The surface covered by this nanobody lies on a phage-related integrase from the Burkholderia cepacia complex, possibly a single domain of it. It takes in the N-terminal tail, several strands and a helical face, mixing nonpolar patches with charged side chains. Every structure and binding effect described here is predicted by computation, not measured.

Target sequence: MATPIVSKTARDKLPPRREPYFARVQSGLYVGFRKLAEGDGTWIARRRNEAGKQEYKALGTLPSFDDAVKATLEWSKAADAVDVRTELTH

Starting nanobody: QVQLQESGGGLVQAGGSLRLSCAASRSISIFYALNWYRQPPGMQRELVATILSGGLTLYADSVKGRFTISRDRARNTVYLQMNSLKPEDTGVYYCNAYRSGEVSDDAREYWGQGTQVTVSS

Backbone model:
């Protein structure tokens, strides 16, 4: 077993489709890989915000799953800081 | 099924060190993400450190430079080395892991029972 987007070999075997293939990296936080018919595919981050809605961030082309997870966590951390600041500042 | 068991918590003076261990009942190579969380008294659980299947490590800003996550595949164990401990590091520390299922959105999540860390001033 392996997450289908973790290794390049696994990603290369994925069928192309419109929807990204997601892996959960935290509660409510996902990294996705959009497999294209041609090219290397693209990465996307998805988070559930405090209102319960999905937010997305295009990550572009990154060389690895680990890089995409790092970008996802950095994006989520920045978004959490804004949410916390908004609540605290009134 | 996968079980995670933390150990190594305790009472320590500020400035001290502890090493937490998280033993897995199966090979840790099945996980694409291994995490330490902590829950301070009366507060929400927060991510402390992550180690990914490719070896990348990530840390919360509050622990960066003081804490180190590592793994030992031979022992199926994840570690959190905690140095220069502060009273604000007090809390219950949880090991957490994600394993992929057949569908990527259905990744299985596993939690340990937690180990208490108390840092006295």
């Amino acid at each position: 077993m392996a997450t289908p987007i973790v290794s390049k070999t696994a990603r290369d075997k994925l069928p192309p489709r419109r929807e990204p293939y997601f892996a959960r990296v935290q509660s409510g936080l996902y990294v996705g890989f959009r497999k294209l018919a041609e090219g290397d595919g693209t990465w996307i981050a998805r988070r559930r915000n405090e209102a319960g809605k999905q937010e997305y961030k295009a990550l572009g082309t990154l060389p690895s799953f680990d890089d995409a997870v790092k970008a996802t966590l950095e994006w989520s951390k920045a978004a959490d800081a804004v949410d916390v600041r908004t609540e605290l500042t009134h | 099924q996968v079980q995670l068991q933390e150990s190594g918590g305790g009472l320590v003076q500020a400035g001290g060190s502890l090493r937490l261990s998280c033993a897995a009942s199966r090979s840790i190579s099945i996980f694409y993400a291994l995490n330490w969380y902590r829950q301070p008294p009366g507060m929400q659980r927060e991510l402390v450190a992550t180690i990914l299947s490719g070896g990348l490590t990530l840390y919360a800003d509050s622990v960066k430079g003081r804490f180190t996550i590592s793994r030992d595949r031979a022992r199926n164990t994840v570690y959190l080395q905690m140095n220069s401990l502060k009273p604000e590091d007090t809390g219950v520390y949880y090991c957490n892991a994600y394993r992929s299922g057949e569908v990527s959105d259905d990744a299985r999540e596993y939690w340990g029972q937690g180990t208490q860390v108390t840092v006295s001033s």

Residues are numbered sequentially along each chain, not by an antibody scheme. At the start, the binder's CDR2 lies against the target's helical Asp66, Val69 and Lys70. CDR1 sits between the tail and the strands, while CDR3 reaches target Arg24, Val25 and Arg46. Each round makes substitutions in the incumbent, the best design so far, and is compared with it.

## Round 1: positions 99 and 105

Changing binder Arg99 to His and Asp105 to Phe, both in CDR3, is predicted to impair binding. Arg99 has no lasting contact with the target, but Asp105 forms a salt bridge with target Arg46, which phenylalanine cannot do. That loss is a plausible cause, though the variant cannot be placed reliably. The starting design stays.

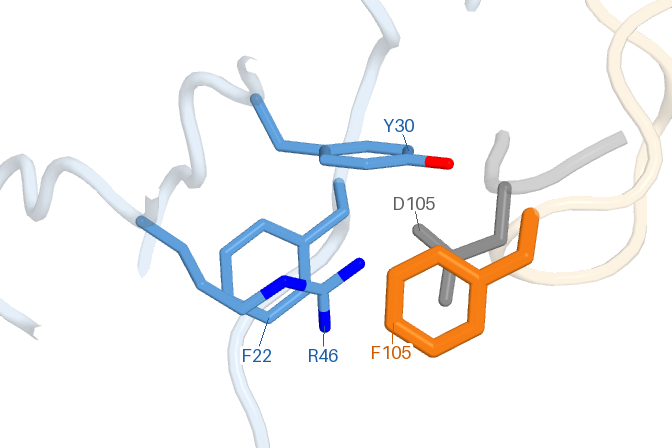
Asp105 to Phe near target Phe22, Tyr30 and Arg46, with the old side chain gray, the new one orange and target residues blue. Dashes in these pictures mark polar contacts in a single prediction; only those that persist from model to model count as bonds in the text.

## Round 2: positions 52, 55 and 56

With Leu52 to Phe, Gly55 to Tyr and Leu56 to Tyr in CDR2, the modelled interface deteriorates. In the incumbent, Leu52 rests on target Asp66 and Val69, and Gly55 grazes Asp66. Leu56 lies against Asp66 and Lys70, its backbone hydrogen-bonded to Asp66. The aromatic rings may crowd this close fit, but the variant's position is uncertain. None is kept.

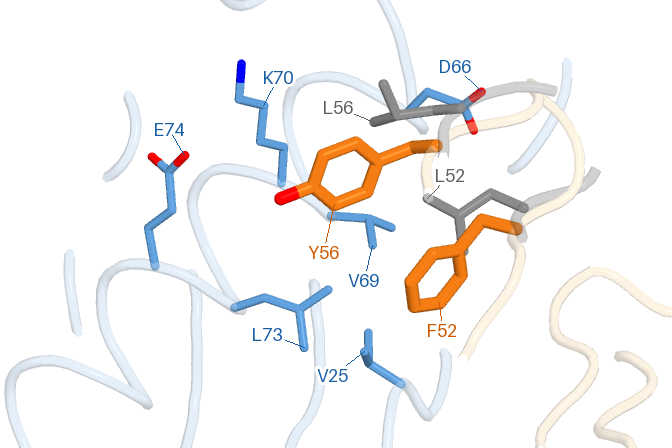
Leu52 to Phe and Leu56 to Tyr beside target Asp66, Val69, Lys70 and Leu73.

## Round 3: positions 98 and 104

The predicted effect of Tyr98 to Asp with Ser104 to Leu, both in CDR3, is negative. Tyr98 covers target Arg24, Val25 and Gln26 and hydrogen-bonds to the backbone of Ser27, whereas Ser104 only skims target Phe22. A carboxylate may be unwelcome against nonpolar Val25, although no dependable model supports that guess. Both are dropped.

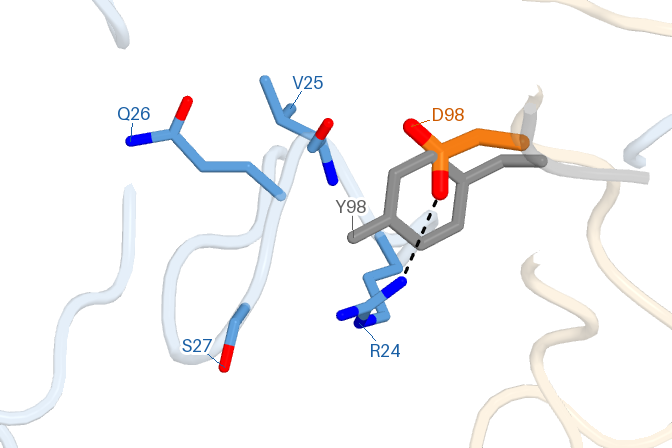
Tyr98 to Asp beside target Arg24, Val25, Gln26 and Ser27.

## Round 4: positions 54 and 98

Gly54 to Trp in CDR2, together with Tyr98 to Trp, is predicted to be damaging. The backbone of Gly54 hydrogen-bonds to target Asp66, and a large side chain could disturb that approach. Tryptophan might also be too bulky against target Val25. No clear binding mode emerges to settle the matter, and the incumbent stands.

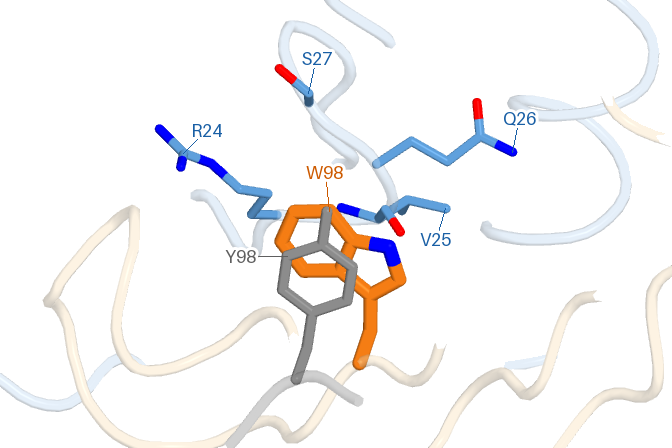
Tyr98 to Trp next to target Arg24, Val25, Gln26 and Ser27.

## Round 5: positions 103 and 105

With Val103 to Asp and Asp105 to Glu in CDR3, the modelled interface improves. Position 103 makes no lasting contact with either side chain. Glu105 keeps the salt bridge to target Arg46 and now also leans on target Phe22, while binder Asp106 gains a hydrogen bond to target Tyr30. Glutamate's extra methylene may let it serve both charged and aromatic neighbours, but neither substitution is tested alone. Both enter the incumbent.

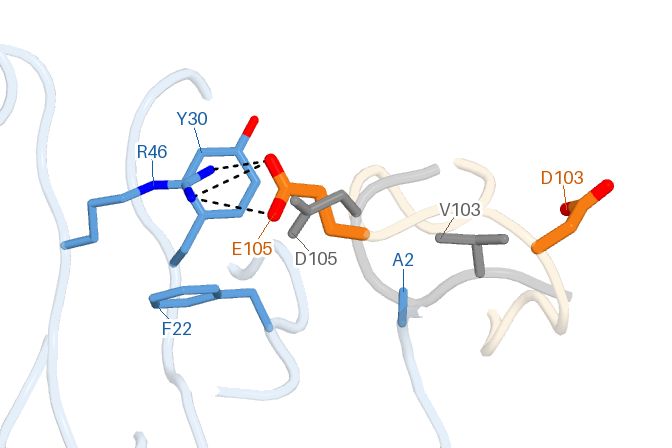
Asp105 to Glu and Val103 to Asp, with target Ala2, Phe22, Tyr30 and Arg46.

## Round 6: positions 98, 103 and 105

Combining Tyr98 to Arg, Asp103 to Thr and Glu105 to Asp is predicted to impair binding severely. Arginine would bring a positive charge near target Arg24, and the shorter acid at 105 may give up the contact with target Phe22. These remain guesses, since the variant finds no convincing placement. It is discarded.

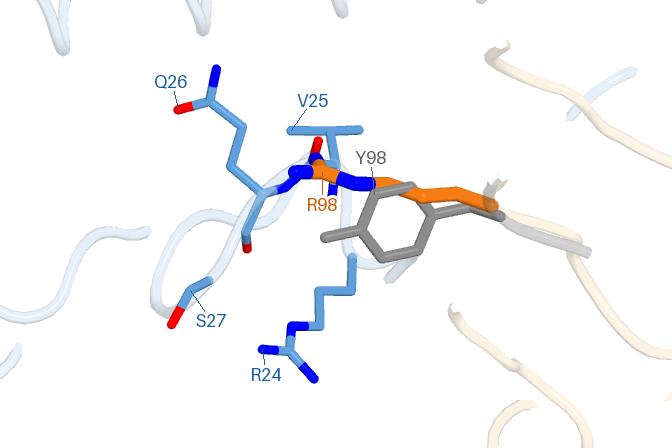
Tyr98 to Arg, laid onto the earlier design's pose, beside target Arg24, Val25 and Gln26.

## Round 7: positions 98, 102 and 105

The modelled interface deteriorates sharply with Tyr98 to Lys, Glu102 to Val and Glu105 to Asp. Glu102, in CDR3, only brushes target Met1 and Ala2. As in round 6, a cation at 98 comes with a shorter acid at 105, so either could be responsible, and again the complex is too uncertain to inspect. Nothing carries forward.

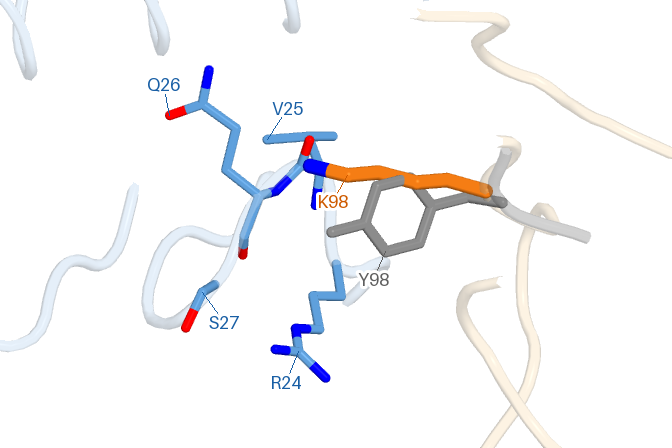
Tyr98 to Lys, superimposed on the earlier design's pose, near target Arg24, Val25 and Gln26.

## Round 8: positions 32, 104 and 107

Tyr32 to Trp in CDR1, with Ser104 to Asn and Ala107 to Leu in CDR3, has a strongly negative predicted effect. Tyr32 nestles among target Val6, Ala23, Arg24 and Phe65 and hydrogen-bonds to the Arg24 backbone. Ser104 and Ala107 make only glancing contacts. Tryptophan may fail to reproduce tyrosine's fit, but no trustworthy arrangement shows this. The incumbent is unchanged.

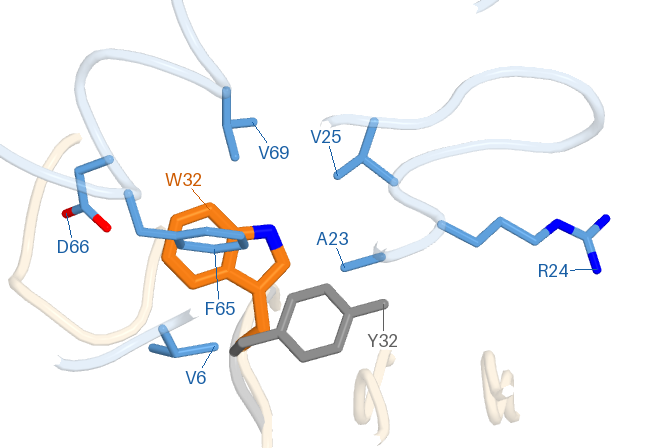
Tyr32 to Trp, laid onto the earlier design's pose, among target Val6, Ala23, Arg24 and Phe65.

## Round 9: position 32

On its own, Tyr32 to Phe is predicted to be highly damaging. The substitution keeps the ring and removes only the hydroxyl, yet the binder can no longer be placed with confidence. The likely reason is the lost hydrogen bond to the backbone of target Arg24, which tryptophan could not make with the same geometry either. Tyr32 stays.

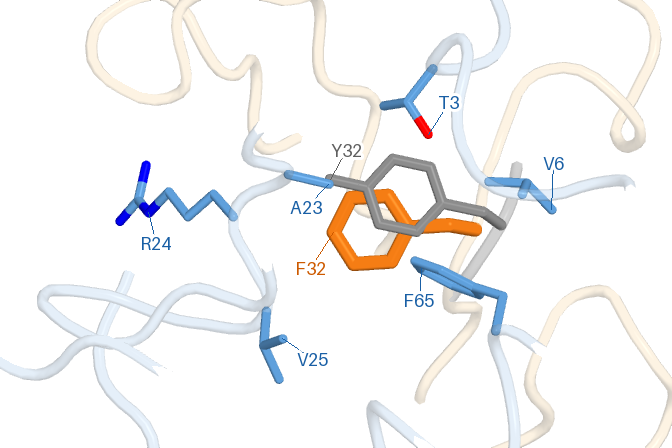
Tyr32 to Phe among target Thr3, Val6, Ala23, Arg24 and Phe65.

## Round 10: position 98

Tyr98 to Leu is predicted to improve binding greatly. Where tyrosine spreads over target Arg24, Val25 and Gln26, leucine contacts just Val25. A compact aliphatic side chain probably fits that valine better than a ring does, so a broader footprint need not be a better one. This reading also agrees with the earlier variants carrying charged or bulkier residues here. Leu98 joins the incumbent.

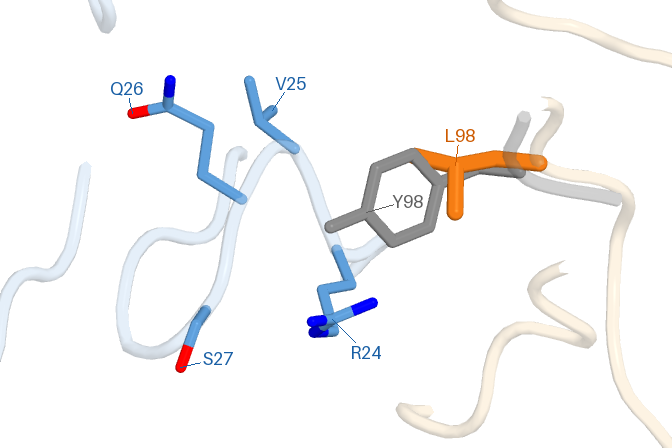
Tyr98 to Leu beside target Arg24, Val25, Gln26 and Ser27.

## Round 11: positions 99 and 108

For Arg99 to Asp with Arg108 to Pro, the predicted effect is negative. Neither CDR3 position holds a contact with the target, before or after, so contacts do not explain the result. A change in loop shape or charge is possible. The pair is set aside.

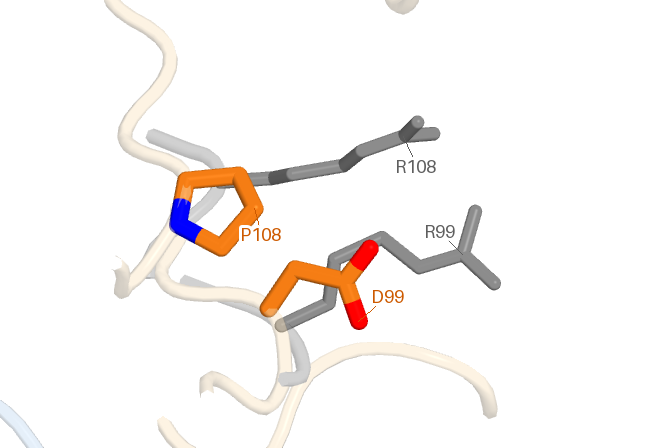
Arg99 to Asp and Arg108 to Pro, with no target residue near enough to draw.

## Round 12: positions 99 and 102

Pairing Arg99 to Asp with Glu102 to Val is predicted to impair binding. Position 99 remains out of contact, and valine loses the faint touch that Glu102 has with target Met1. So small a difference offers little explanation. Neither substitution is retained.

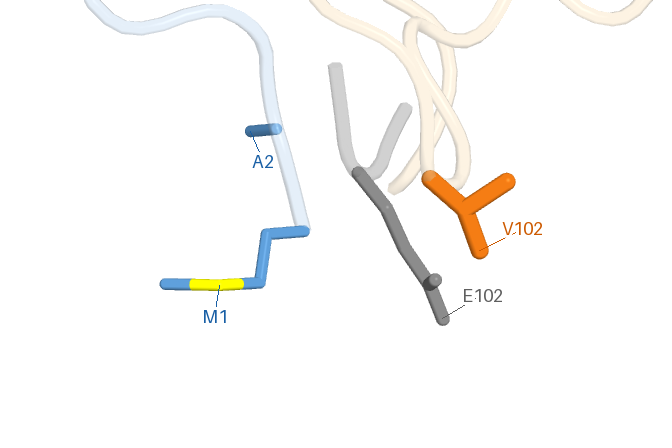
Glu102 to Val near target Met1 and Ala2.

## Round 13: position 108

When Arg108 to Pro is made alone, the modelled interface deteriorates. Neither side chain engages the target, and the backbone of binder Ala107 even gains a hydrogen bond to target Arg24. The contacts give no reason for the decline, though proline restricts the backbone and may strain this version of the loop. The incumbent holds.

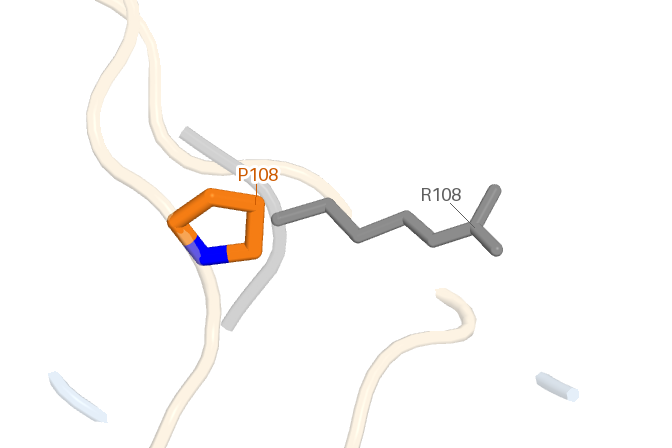
Arg108 to Pro, with no target residue close enough to show.

## Round 14: positions 102 and 107

Glu102 to Val with Ala107 to Gly is predicted to be tolerated, leaving binding about level. Valine skims target Met1 as glutamate does, while glycine loses alanine's light contact with target Arg24. Binder Glu105 gains a main-chain hydrogen bond with Arg24, and Asp106 settles against target Tyr30. These additions bring no net benefit, so the incumbent remains.

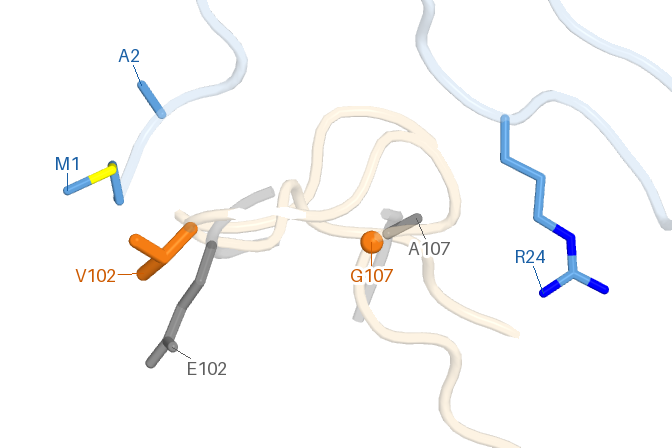
Glu102 to Val and Ala107 to Gly, with target Met1, Ala2 and Arg24.

## Round 15: positions 102, 107 and 108

Together, Glu102 to Ala, Ala107 to Gly and Arg108 to Pro are predicted to be advantageous. Ala102 goes beyond glutamate's light touch, pairing its backbone with that of target Met1 and Ala2. Around target Arg24, the Gly107 backbone forms a hydrogen bond, Pro108 comes just within reach, Glu105 adds a main-chain hydrogen bond and Asp106 a salt bridge. Glu105 also meets target Tyr30.

Proline alone is unfavorable in round 13, so context matters: flexible glycine may let the loop accommodate its rigid neighbour. All three substitutions carry forward.

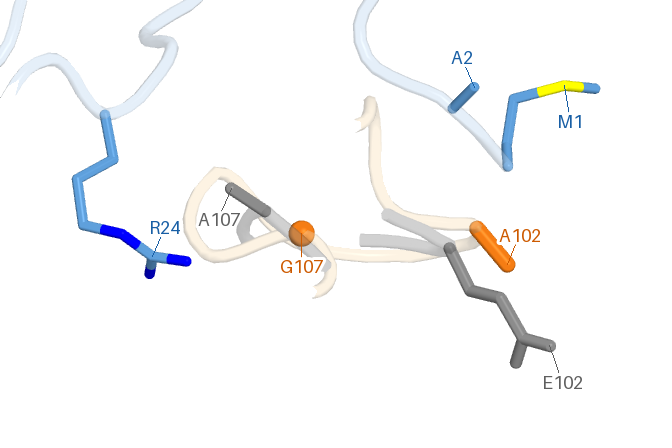
Glu102 to Ala and Ala107 to Gly, with target Met1, Ala2 and Arg24.

## Round 16: position 102

Ala102 to Val leaves predicted binding essentially unchanged. The backbone pairing with target Met1 and Ala2 fades to a slight touch, and binder Gly101 loses its main-chain hydrogen bond to Ala2. These bonds therefore seem dispensable, which suggests that the gain in round 15 owes more to Gly107 and Pro108 together. Ala102 stays.

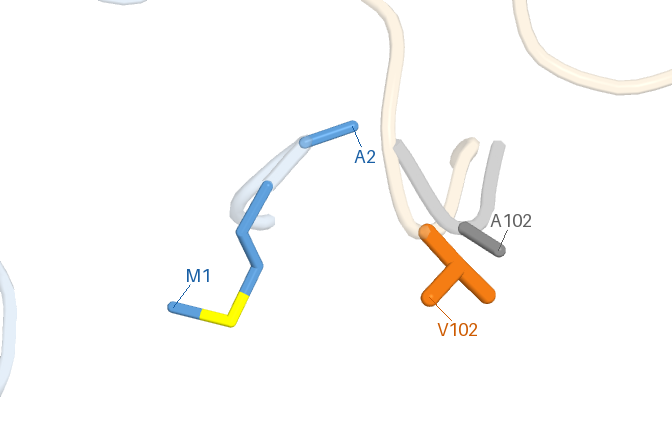
Ala102 to Val beside target Met1 and Ala2.

## Round 17: position 107

Gly107 to Asp has a negative predicted effect. Glycine hydrogen-bonds to target Arg24 through its own backbone, whereas aspartate bonds to the arginine's backbone and forms no salt bridge. Binder Ser100 and Ser104 pick up contacts with target Ala2 and Phe22, respectively, but Glu105 leaves Phe22 and Ala102 loses its pairing with the tail. A side chain here appears to shift the loop, and Gly107 is kept.

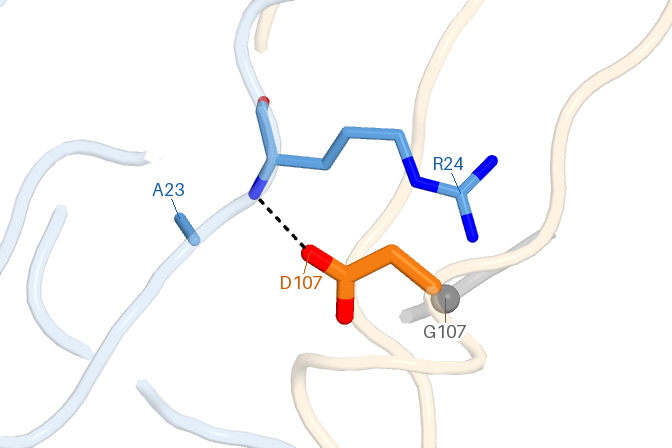
Gly107 to Asp next to target Ala23 and Arg24.

## Round 18: positions 99 and 102

Arg99 to Asp with Ala102 to Val is predicted to be neutral. Position 99 again stays clear of the target. Val102 rests against target Met1 in place of alanine's backbone pairing, and binder Gly101 loses its bond to target Ala2. The outcome resembles that of valine alone, so the charge reversal seems to matter little in this loop. The incumbent stands.

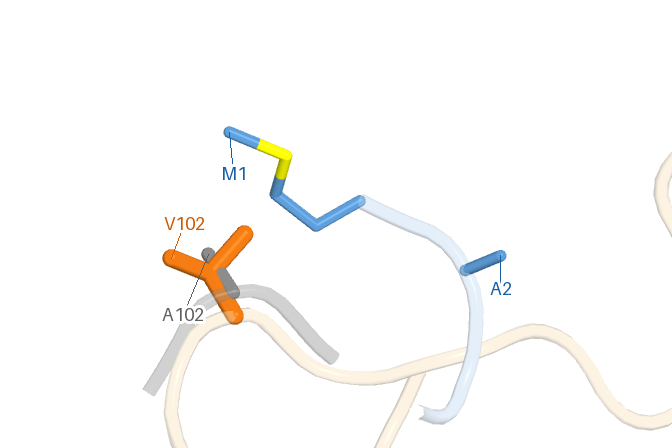
Ala102 to Val, shown with target Met1 and Ala2.

## The resulting design

The best design overall comes from round 15 and carries Tyr98 to Leu, Glu102 to Ala, Val103 to Asp, Asp105 to Glu, Ala107 to Gly and Arg108 to Pro. It is predicted to bind far better than the start, with moderate confidence in the modelled interface.

Final nanobody: QVQLQESGGGLVQAGGSLRLSCAASRSISIFYALNWYRQPPGMQRELVATILSGGLTLYADSVKGRFTISRDRARNTVYLQMNSLKPEDTGVYYCNALRSGADSEDGPEYWGQGTQVTVSS

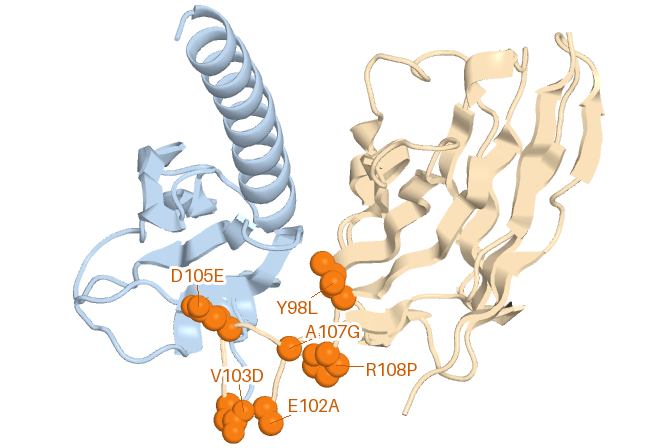
The whole final complex, with the target pale blue, the binder pale orange and side chains that differ from the start as orange spheres.

## What this target wants

The predictions favor tyrosine at binder position 32, bonded to the backbone of target Arg24, and a compact hydrophobic leucine at 98 against target Val25. Single substitutions support both.

In CDR3 they favor acids facing the target's arginines: Glu105 reaches Arg46 while lying on Phe22 and Tyr30, and Asp106 and Glu109 pair with Arg24. Glycine suits 107, with proline at 108 favored only in its company. Position 102 accepts alanine or valine.

On the helical face, the model keeps binder Leu47, Leu52, Leu56 and Leu58 against the target, the backbone of positions 54 to 56 bonded to target Asp66, and binder Asp61 paired with target Lys77.

The predictions argue against removing the Tyr32 hydroxyl or placing aspartate at 107. Less certainly, because those substitutions come in combinations, they also disfavor charge or extra bulk at 98, loss of the acid at 105, and large aromatics in CDR2.